# Minibinder design against a Bacillus TetR family transcriptional regulator

Target sequence: MSYGDSREKILAAATRLFQVQGYYGTGLNQIIKESGAPKGSLYYYFPGGKEQLAIEAVNEMSDYIRLKIKESLDAHPDPAESIQLFLKDLSRQFTCPENFEGFPVGLLAAETSLTSENLQKACQNAYQEWENLFAGKLRAAGFSEEKAAEISTVLNAMIEGGIILSLAKKDRMPIIHISKQIPKLLKT

Starting binder: MKLSKEVKKEIKKFLKEKYSGSDEGFDSILDRIEASGSENRIEQAKIVLKIGNFNFEDYMRFKRIIDK

Backbone model:
């Protein structure tokens, strides 16, 4: 097993666990065990420990979510339709409880923003990057910069709330309800 | 940009594991990545992975392969 494989395995395991169990609920021993990487290799690859792992996990998930948002926004010229495509794609992960992936960034943000400046900034940057994509689509459709930014923050808040409710209810309907409101939201 | 022989082989193996297709079809996807000229891993993933459904693990595997 090459070093490159071990580093990625540790980071992927940490990312999955942080999304489900959060920062404080996830231990380094659990990460290494679930990664399948050699015991003791974690600090070799991640000398900053759990905080470094969490920052890198936020960055990887941010990049992945950017890809998913951009794919949906590029699929249709109308912003309401393209945002609804993203929400439809997101909702699919809540159709089978066995496949729930957890909370991409929100659990880490809620747990750590008052206690870790570095994690707060990583989460802040992730939300800003996602908002920039939504705002860019809205501006291309004729929204002012101020309105596009405002709507994009509302979208992030609605998506995070939709994820929390979908997890708690074991039901994708909160995201479907959000999707139905997108055309009305964009008219204000 | 030009992908190494080893990277192309691994991407092709990944595509065969994930999708149905011909060797010629997968070679065409590799040509599109090289013709794009992009060094952005997200944009490269978009070229490869848009043709099928992928998840976070698939994205991480792709990044590891292409970063070799």
């Amino acid at each position: 097993m090459s070093y490159g494989d071990s580093r990625e395995k540790i980071l992927a395991a940490a990312t999955r666990l942080f999304q489900v169990q959060g920062y404080y609920g996830t231990g380094l021993n659990q990460i290494i065990k679930e990664s399948g990487a050699p015991k003791g290799s974690l600090y070799y690859y991640f000398p900053g420990g759990k905080e470094q792992l969490a920052i890198e996990a936020v960055n990887e998930m941010s990049d992945y979510i950017r890809l998913k948002i951009k794919e949906s926004l590029d699929a249709h010229p109308d912003p309401a339709e393209s945002i609804q495509l993203f929400l439809k794609d997101l909702s699919r992960q809540f159709t089978c409880p066995e496949n729930f992936e957890g909370f991409p960034v929100g659990l880490l943000a809620a747990e750590t923003s008052l206690t870790s400046e570095n994690l707060q900034k990583a989460c802040q940057n992730a939300y800003q990057e996602w908002e920039n994509l939504f705002a860019g689509k809205l501006r291309a459709a004729g929204f002012s910069e101020e309105k596009a930014a405002e709507i994009s923050t509302v979208l992030n808040a609605m998506i995070e709330g939709g994820i929390i409710l979908s997890l708690a209810k074991k039901d994708r309907m909160p995201i479907i309800h959000i999707s139905k409101q997108i055309p009305k939201l964009l008219k204000t | 940009m030009k992908l190494s022989k080893e990277v192309k082989k691994e991407i092709k193996k990944f595509l065969k594991e994930k999708y149905s297709g011909s060797d010629e079809g997968f070679d065409s996807i590799l040509d599109r990545i090289e013709a794009s000229g992009s060094e952005n891993r997200i944009e490269q993933a978009k070229i490869v992975l848009k043709i099928g459904n992928f998840n976070f693990e698939d994205y991480m595997r792709f990044k590891r392969i292409i970063d070799k």

All structures here were computed, so every effect on binding is a prediction and not a measurement.

1. The first candidate carried I42V, K46R and L49Y in binder helix 3. The original residues had no assignable contacts, since the starting design could not be placed reliably on the target. The set was expected to enhance affinity and became the working design. Val42 now lay against target Asp63 and Leu67, and Tyr49 against target Leu67, Lys68 and Glu71. Arg46 contacted target Leu67 and Lys70 and formed salt bridges to Glu71 and Asp74. Burying the leucine while pairing nearby charges probably anchored the helix.

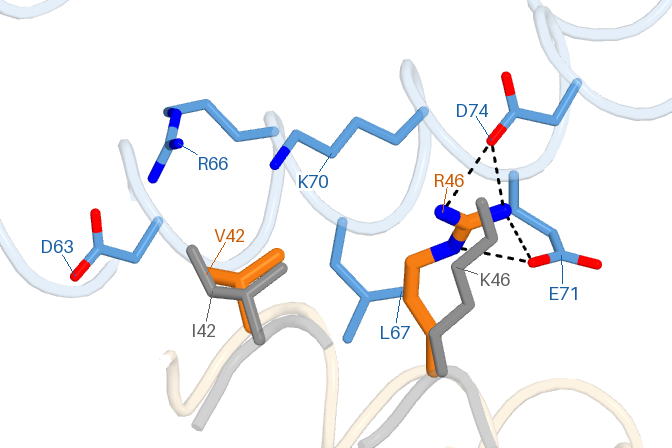
K46R and I42V beside target Leu67, Glu71 and Asp74, with old side chains in gray, new ones in orange and target residues in blue. These views use one predicted model apiece and draw its polar contacts as dashes; the text counts only contacts that most of the models share.

2. E43Y, R46K, Y59L and R64K came next. Glu43 had paired with target Lys70, and Arg46 with target Glu71 and Asp74. In helix 4, Tyr59 had covered target Asp63, Tyr64 and Leu67, while Arg64 had paired with target Asp5. The combination was predicted to be strongly deleterious. No dependable binding mode remained, perhaps because a charge pair and an aromatic contact were disturbed together.

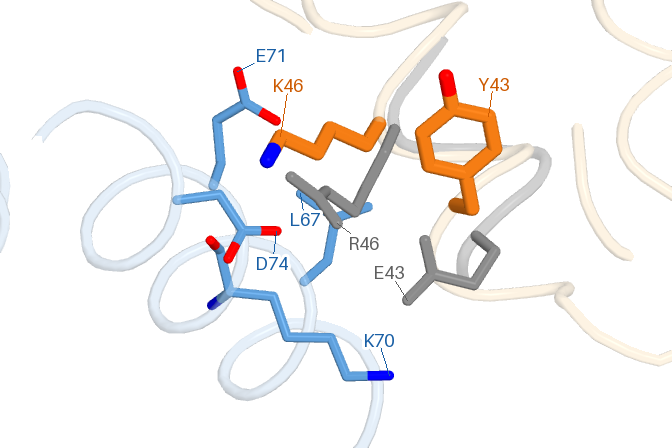
R46K and E43Y near target Leu67, Lys70, Glu71 and Asp74.

3. E57A removed a helix 4 side chain that had formed a salt bridge with target Arg16. The mutation was predicted to be neutral and was not kept. Ala57 made no lasting contact, but the binder gained others, including Met60 against target Ala12. The bridge was apparently dispensable, or these gains offset it.

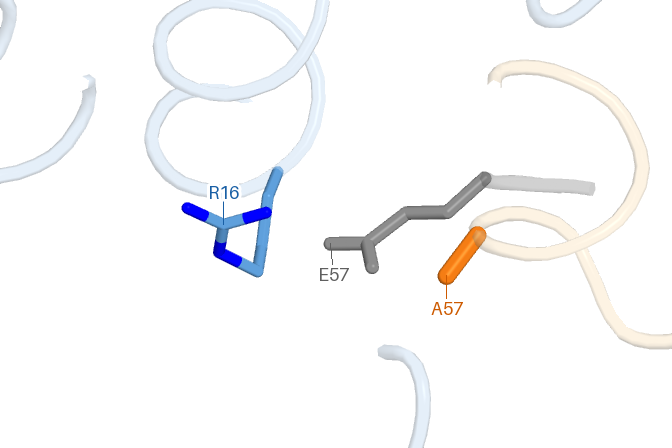
E57A next to target Arg16.

4. This candidate combined V42H, R46H, F56L and K63H. Val42 and Arg46 had flanked target Leu67. In helix 4, Phe56 had nestled among target Ala12, Thr15, Glu60, Met61 and Tyr64, and Lys63 had paired with target Glu60. The mutations were expected to reduce affinity sharply, and the binder's position became uncertain. Mostly uncharged histidines replace salt bridges poorly, and leucine may have underfilled the phenylalanine site.

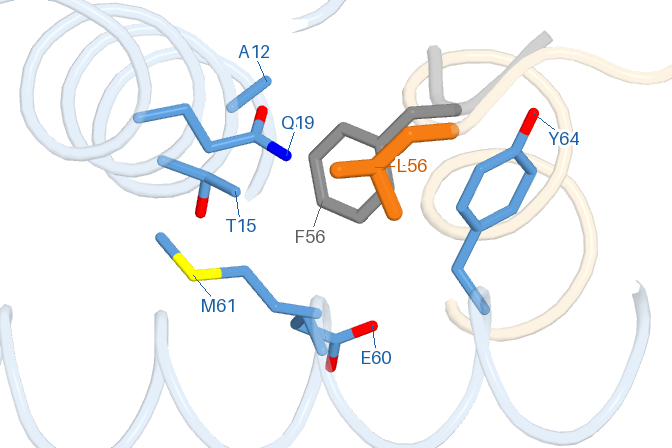
F56L among target Ala12, Thr15, Glu60, Met61 and Tyr64.

5. K63R altered the binder lysine paired with target Glu60. Affinity was expected to stay about the same, and Lys63 was retained. Arg63 only grazed target Glu60 and Asp63, while binder Arg46 gained packing against target Glu71. The lysine's salt bridge did not seem essential.

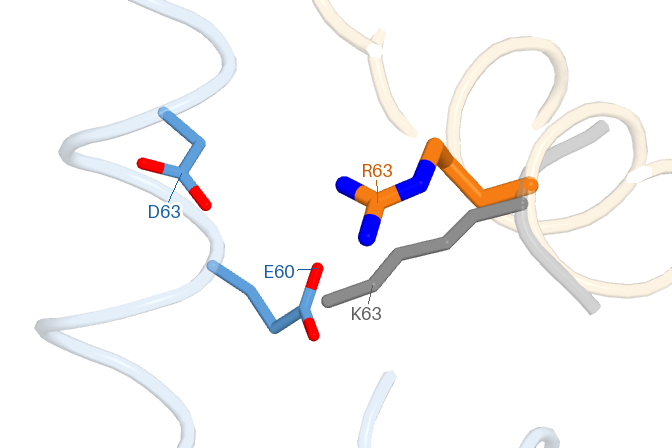
K63R beside target Glu60 and Asp63.

6. E43M, F54Y, F56L and K63M were tested together. Glu43 and Lys63 had paired with target Lys70 and Glu60, respectively. Loop residue Phe54 had made a backbone hydrogen bond to target Tyr64, which Phe56 also contacted. The prediction was strongly deleterious, with no reliable placement. Losing two charge pairs and the Phe56 ring could explain this, although their shares could not be separated.

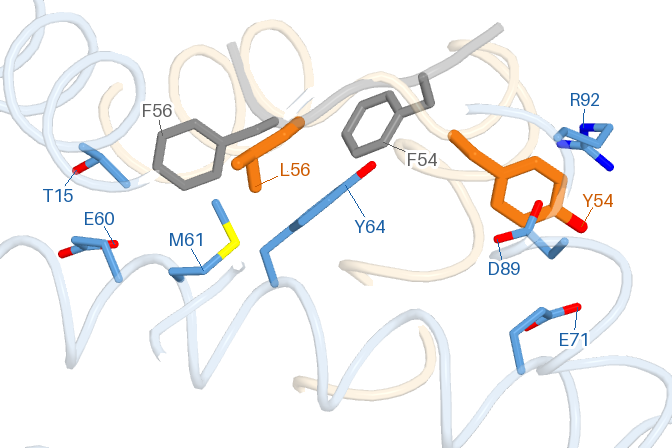
F56L and F54Y with target Thr15, Glu60, Met61 and Tyr64.

7. R64P replaced the helix 4 arginine that had rested on target Asp5 and Glu8 and paired with the former. It was expected to reduce affinity, and the complex was no longer well defined. Proline lacks a backbone amide hydrogen and probably distorted the helix, so the result said little about the need for arginine.

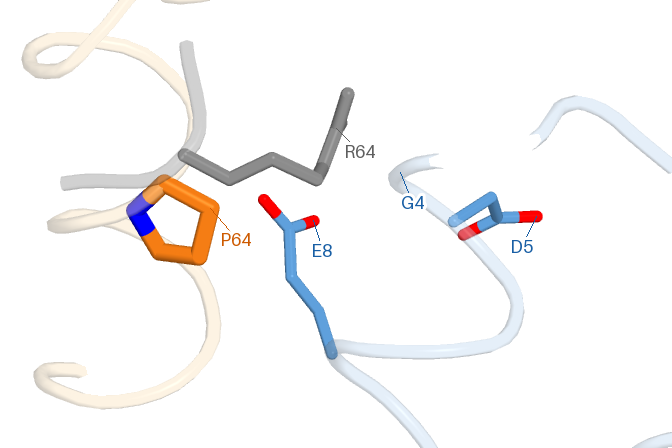
R64P near target Gly4, Asp5 and Glu8.

8. A45G, N55T and K68Q changed residues with little direct contact. Ala45 in helix 3 had brushed target Leu67, loop residue Asn55 had brushed target Tyr64, and Lys68 at the binder's end had no regular partner. The trio was predicted to be highly deleterious and left the binding mode unresolved. The old contacts did not explain this, though glycine may have loosened helix 3.

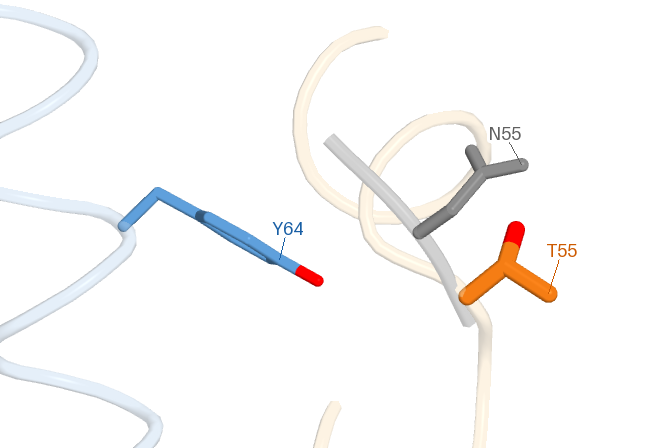
N55T beside target Tyr64.

9. Another candidate carried A45L, R46K, K50I and R61E. Ala45 and Arg46 had sat by target Leu67, with Arg46 also bridging target Glu71 and Asp74. Lys50 had leaned on target Glu71, and Arg61 had a backbone hydrogen bond with target Glu8. A large reduction in affinity was expected, and no convincing complex emerged. Crowding at position 45, weaker pairing at 46 and repulsion from target Glu8 were all possible causes.

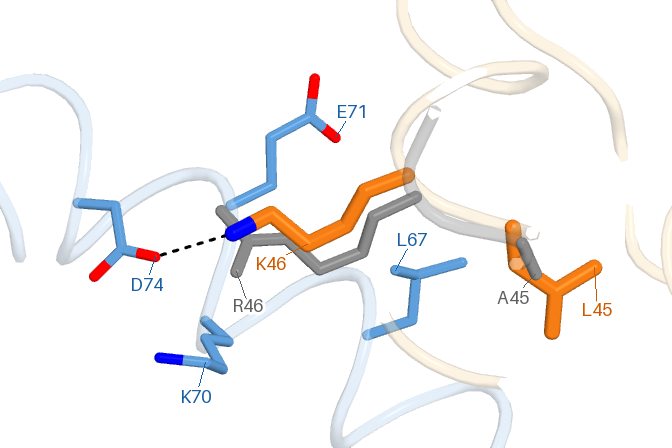
R46K and A45L near target Leu67, Lys70, Glu71 and Asp74.

10. A45F, on its own, put a ring in place of the alanine at the edge of target Leu67. It was predicted to be severely deleterious, and the binder lost its defined position. The light contact evidently did not signal spare room, as the ring probably crowded the interface or the binder's own core.

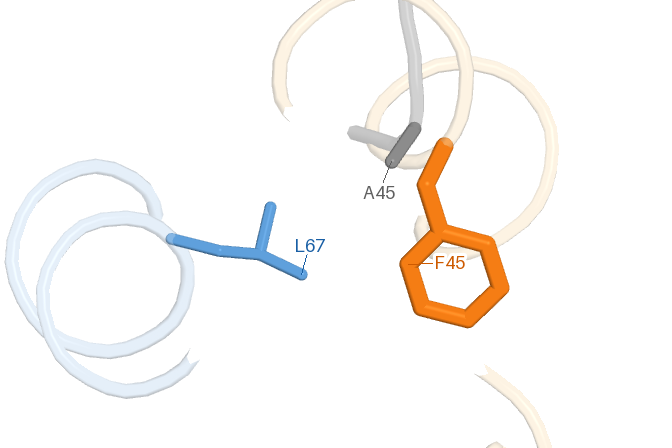
A45F next to target Leu67.

11. N55T was tried alone, at the loop position that had skimmed target Tyr64. It was predicted to be beneficial and joined the working design. Thr55 also touched Tyr64 only lightly, but contact with target Leu67 passed from binder Tyr59 to Phe54. Threonine may have adjusted the loop leading into helix 4, and it was unlikely to have caused the loss in candidate 8.

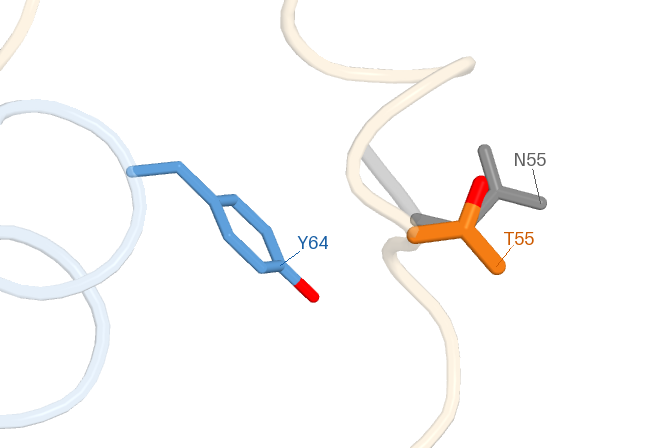
N55T alongside target Tyr64.

12. E43D, K50R, M60L and R64S spanned both contacting helices. Glu43 had paired with target Lys70, and Lys50 by then had no stable partner. Met60 had lain on target Glu8, Leu11 and Glu60, and Arg64 had paired with target Asp5. Together they were expected to enhance affinity, and all four were carried forward. Asp43 kept the bridge, and Arg50 added one to target Glu71. Leu60 fitted against target Leu11, Ala12 and Glu60, while Ser64 hydrogen-bonded to target Glu8. The extra charge pair and the repacking were both plausible contributors.

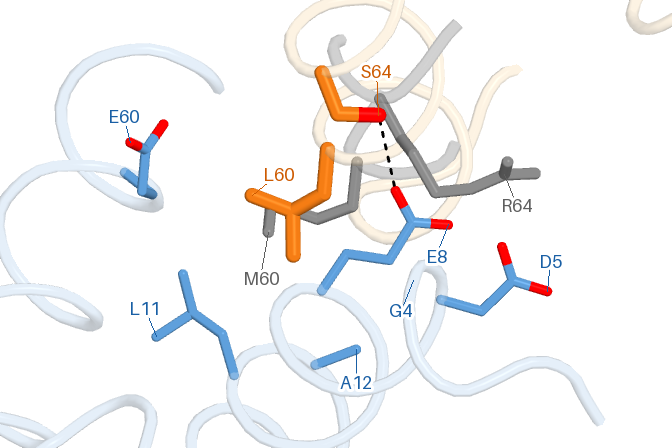
M60L and R64S with target Asp5, Glu8, Leu11, Ala12 and Glu60.

13. R50H, T55P and L60Y followed. Arg50 had paired with target Glu71, Thr55 had grazed target Tyr64, and Leu60 had sat against target Leu11, Ala12 and Glu60. This candidate was expected to reduce affinity greatly and could not be positioned with confidence. Histidine probably gave up the bridge, proline may have strained the loop, and tyrosine may have been too large.

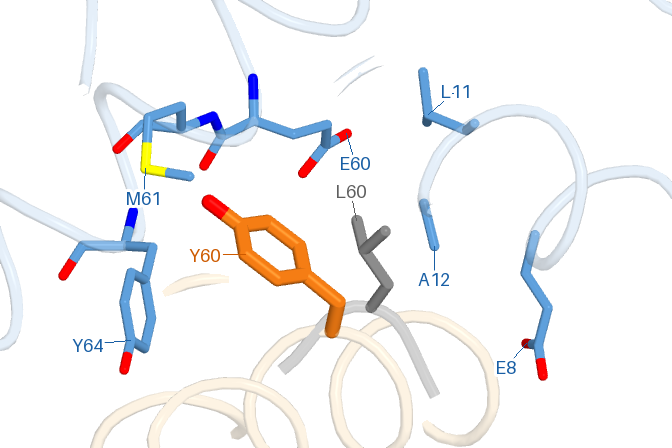
L60Y among target Glu8, Leu11, Ala12, Glu60, Met61 and Tyr64.

14. A45G alone removed the methyl group that had just reached target Leu67. The predicted effect was strongly deleterious, with no settled binding mode. So slight a contact suggested that alanine mattered mainly for the stability or internal packing of helix 3. This mutation could also have accounted for the loss in candidate 8.

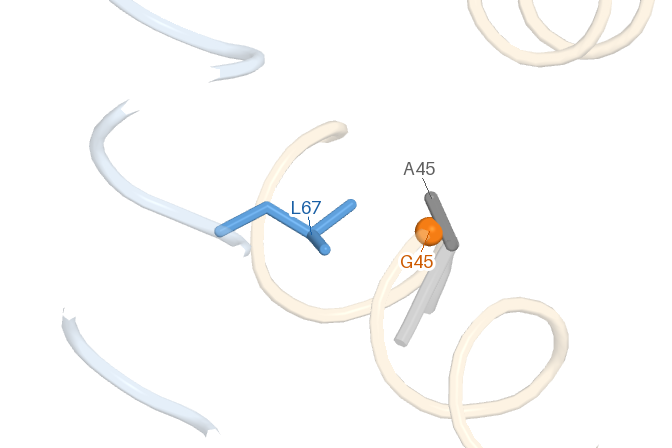
A45G beside target Leu67.

15. D67Q neutralized an acidic residue late in helix 4 that had no persistent target contact. It was predicted to be deleterious. Gln67 found no partner either, so the contacts offered no explanation.

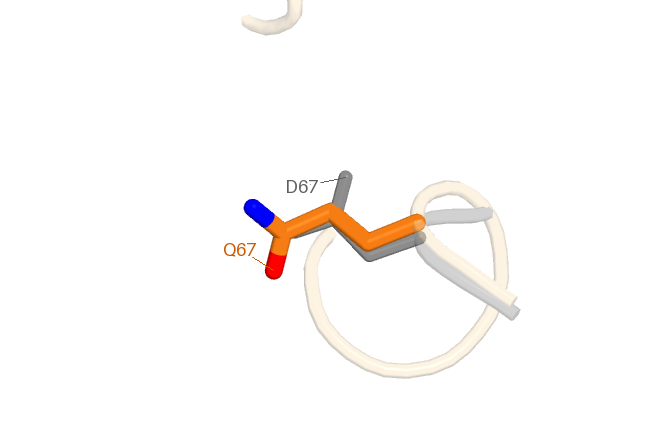
D67Q, with no target residue close enough to be drawn.

16. D31S, N40D and I51L were introduced together. Asp31 in helix 2 and Ile51 in helix 3 had no regular target contacts, and loop residue Asn40 had lightly met target Arg66. The set was predicted to be beneficial and was adopted. Asp40 formed salt bridges with target Arg66 and Lys70, and binder Arg46 gained a hydrogen bond to the Lys70 backbone. Ser31 and Leu51 still lacked partners, making the new charge pairs the likeliest reason, though N40D was not tested alone.

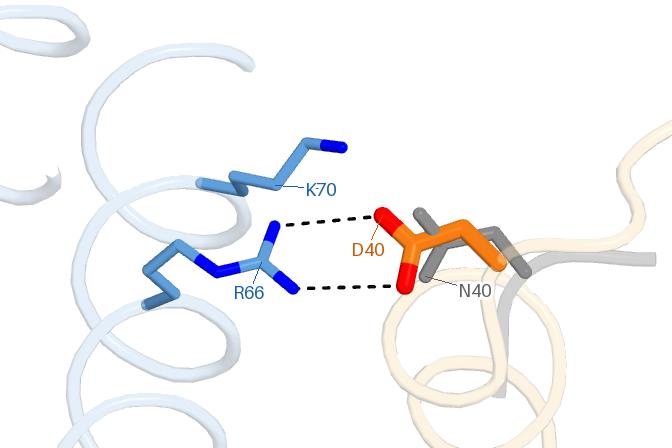
N40D near target Arg66 and Lys70.

17. K2N, S36I and A45G formed the next candidate. Lys2 near the binder's start and Ser36 in helix 2 had no lasting target contacts, while Ala45 had bordered target Leu67. Affinity was expected to fall steeply, and the modeled arrangement became unreliable. Given candidate 14, glycine was probably sufficient, leaving the other two mutations unjudged.

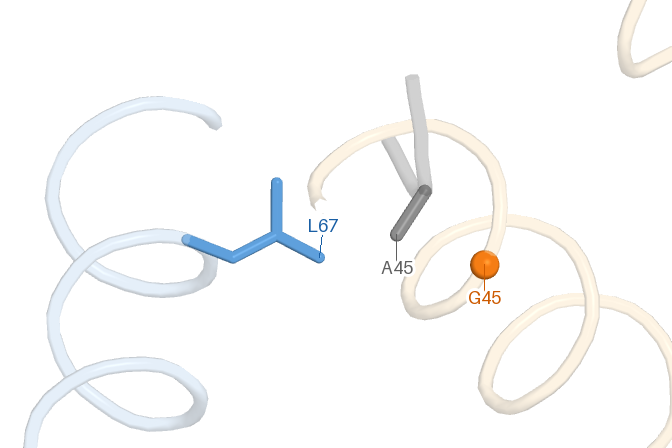
A45G by target Leu67.

18. V42R, A45V, R46M and S64E were combined. Val42 had contacted target Asp63, Arg66 and Leu67, and Ala45 had brushed that leucine. Arg46 had bridged target Glu71 and Asp74, and Ser64 by then only skimmed target Glu8. The mutations were predicted to be highly deleterious, although the binder still docked. Val45 and Met46 lay against target Leu67, but Arg42 approached target Arg66 and Glu64 approached target Glu8, pairing like charges. The salt bridges from binder positions 40, 43 and 46 disappeared. New links from Arg50 to target Asp74 and Tyr59 to target Glu60 apparently could not offset this poorer charge matching.

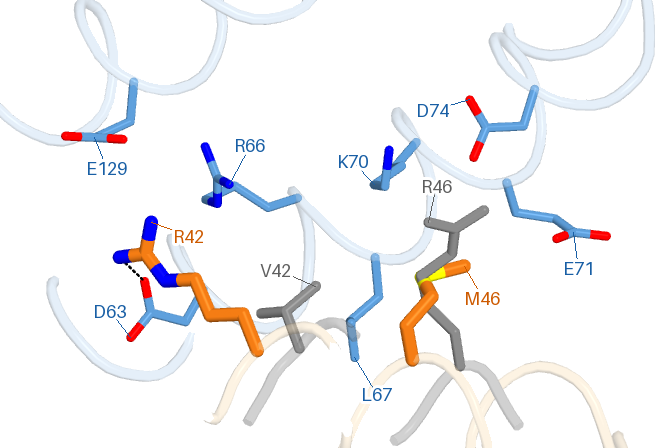
R46M and V42R with target Asp63, Arg66, Leu67, Lys70, Glu71 and Asp74.

The best design was candidate 16, which retained the mutations of candidates 1, 11 and 12. It had a well-defined modeled interface and was expected to bind far better than the starting design.

Final binder: MKLSKEVKKEIKKFLKEKYSGSDEGFDSILSRIEASGSEDRVDQARIVYRLGNFTFEDYLRFKSIIDK

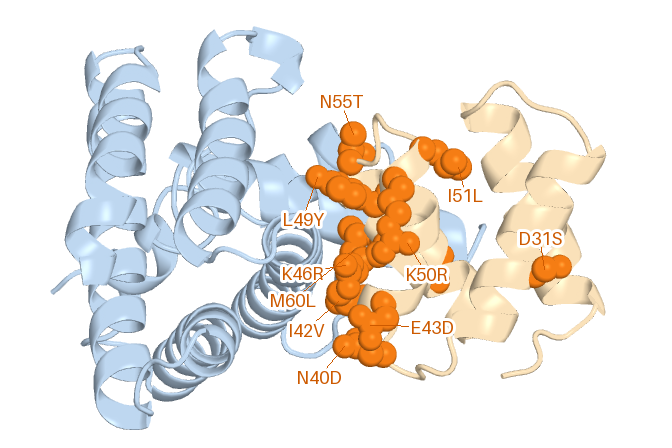
The final complex, with the target in pale blue, the binder in pale orange and side chains that differ from the start as orange spheres.

The predictions favored two packed patches bordered by complementary charges. On helix 3, binder Val42, Arg46 and Tyr49 surrounded target Leu67. Acidic residues at binder positions 40 and 43 matched target Arg66 and Lys70, while arginines at 46 and 50 matched the acidic pair Glu71 and Asp74. On helix 4, the aromatic Phe56 and Tyr59 contacted target Tyr64, and the aliphatic Leu60 met target Leu11 and Ala12. Most of these preferences came from grouped mutations, so their individual weights remained uncertain.

Single mutations supported alanine at binder position 45, threonine at 55 and aspartate at 67, whereas the salt bridges from 57 and 63 appeared optional. The predictions argued against glycine or a large ring at 45 and proline at 64. Less directly, they disfavored replacing Arg46 or Phe56, and placing like charges opposite target Arg66 or Glu8.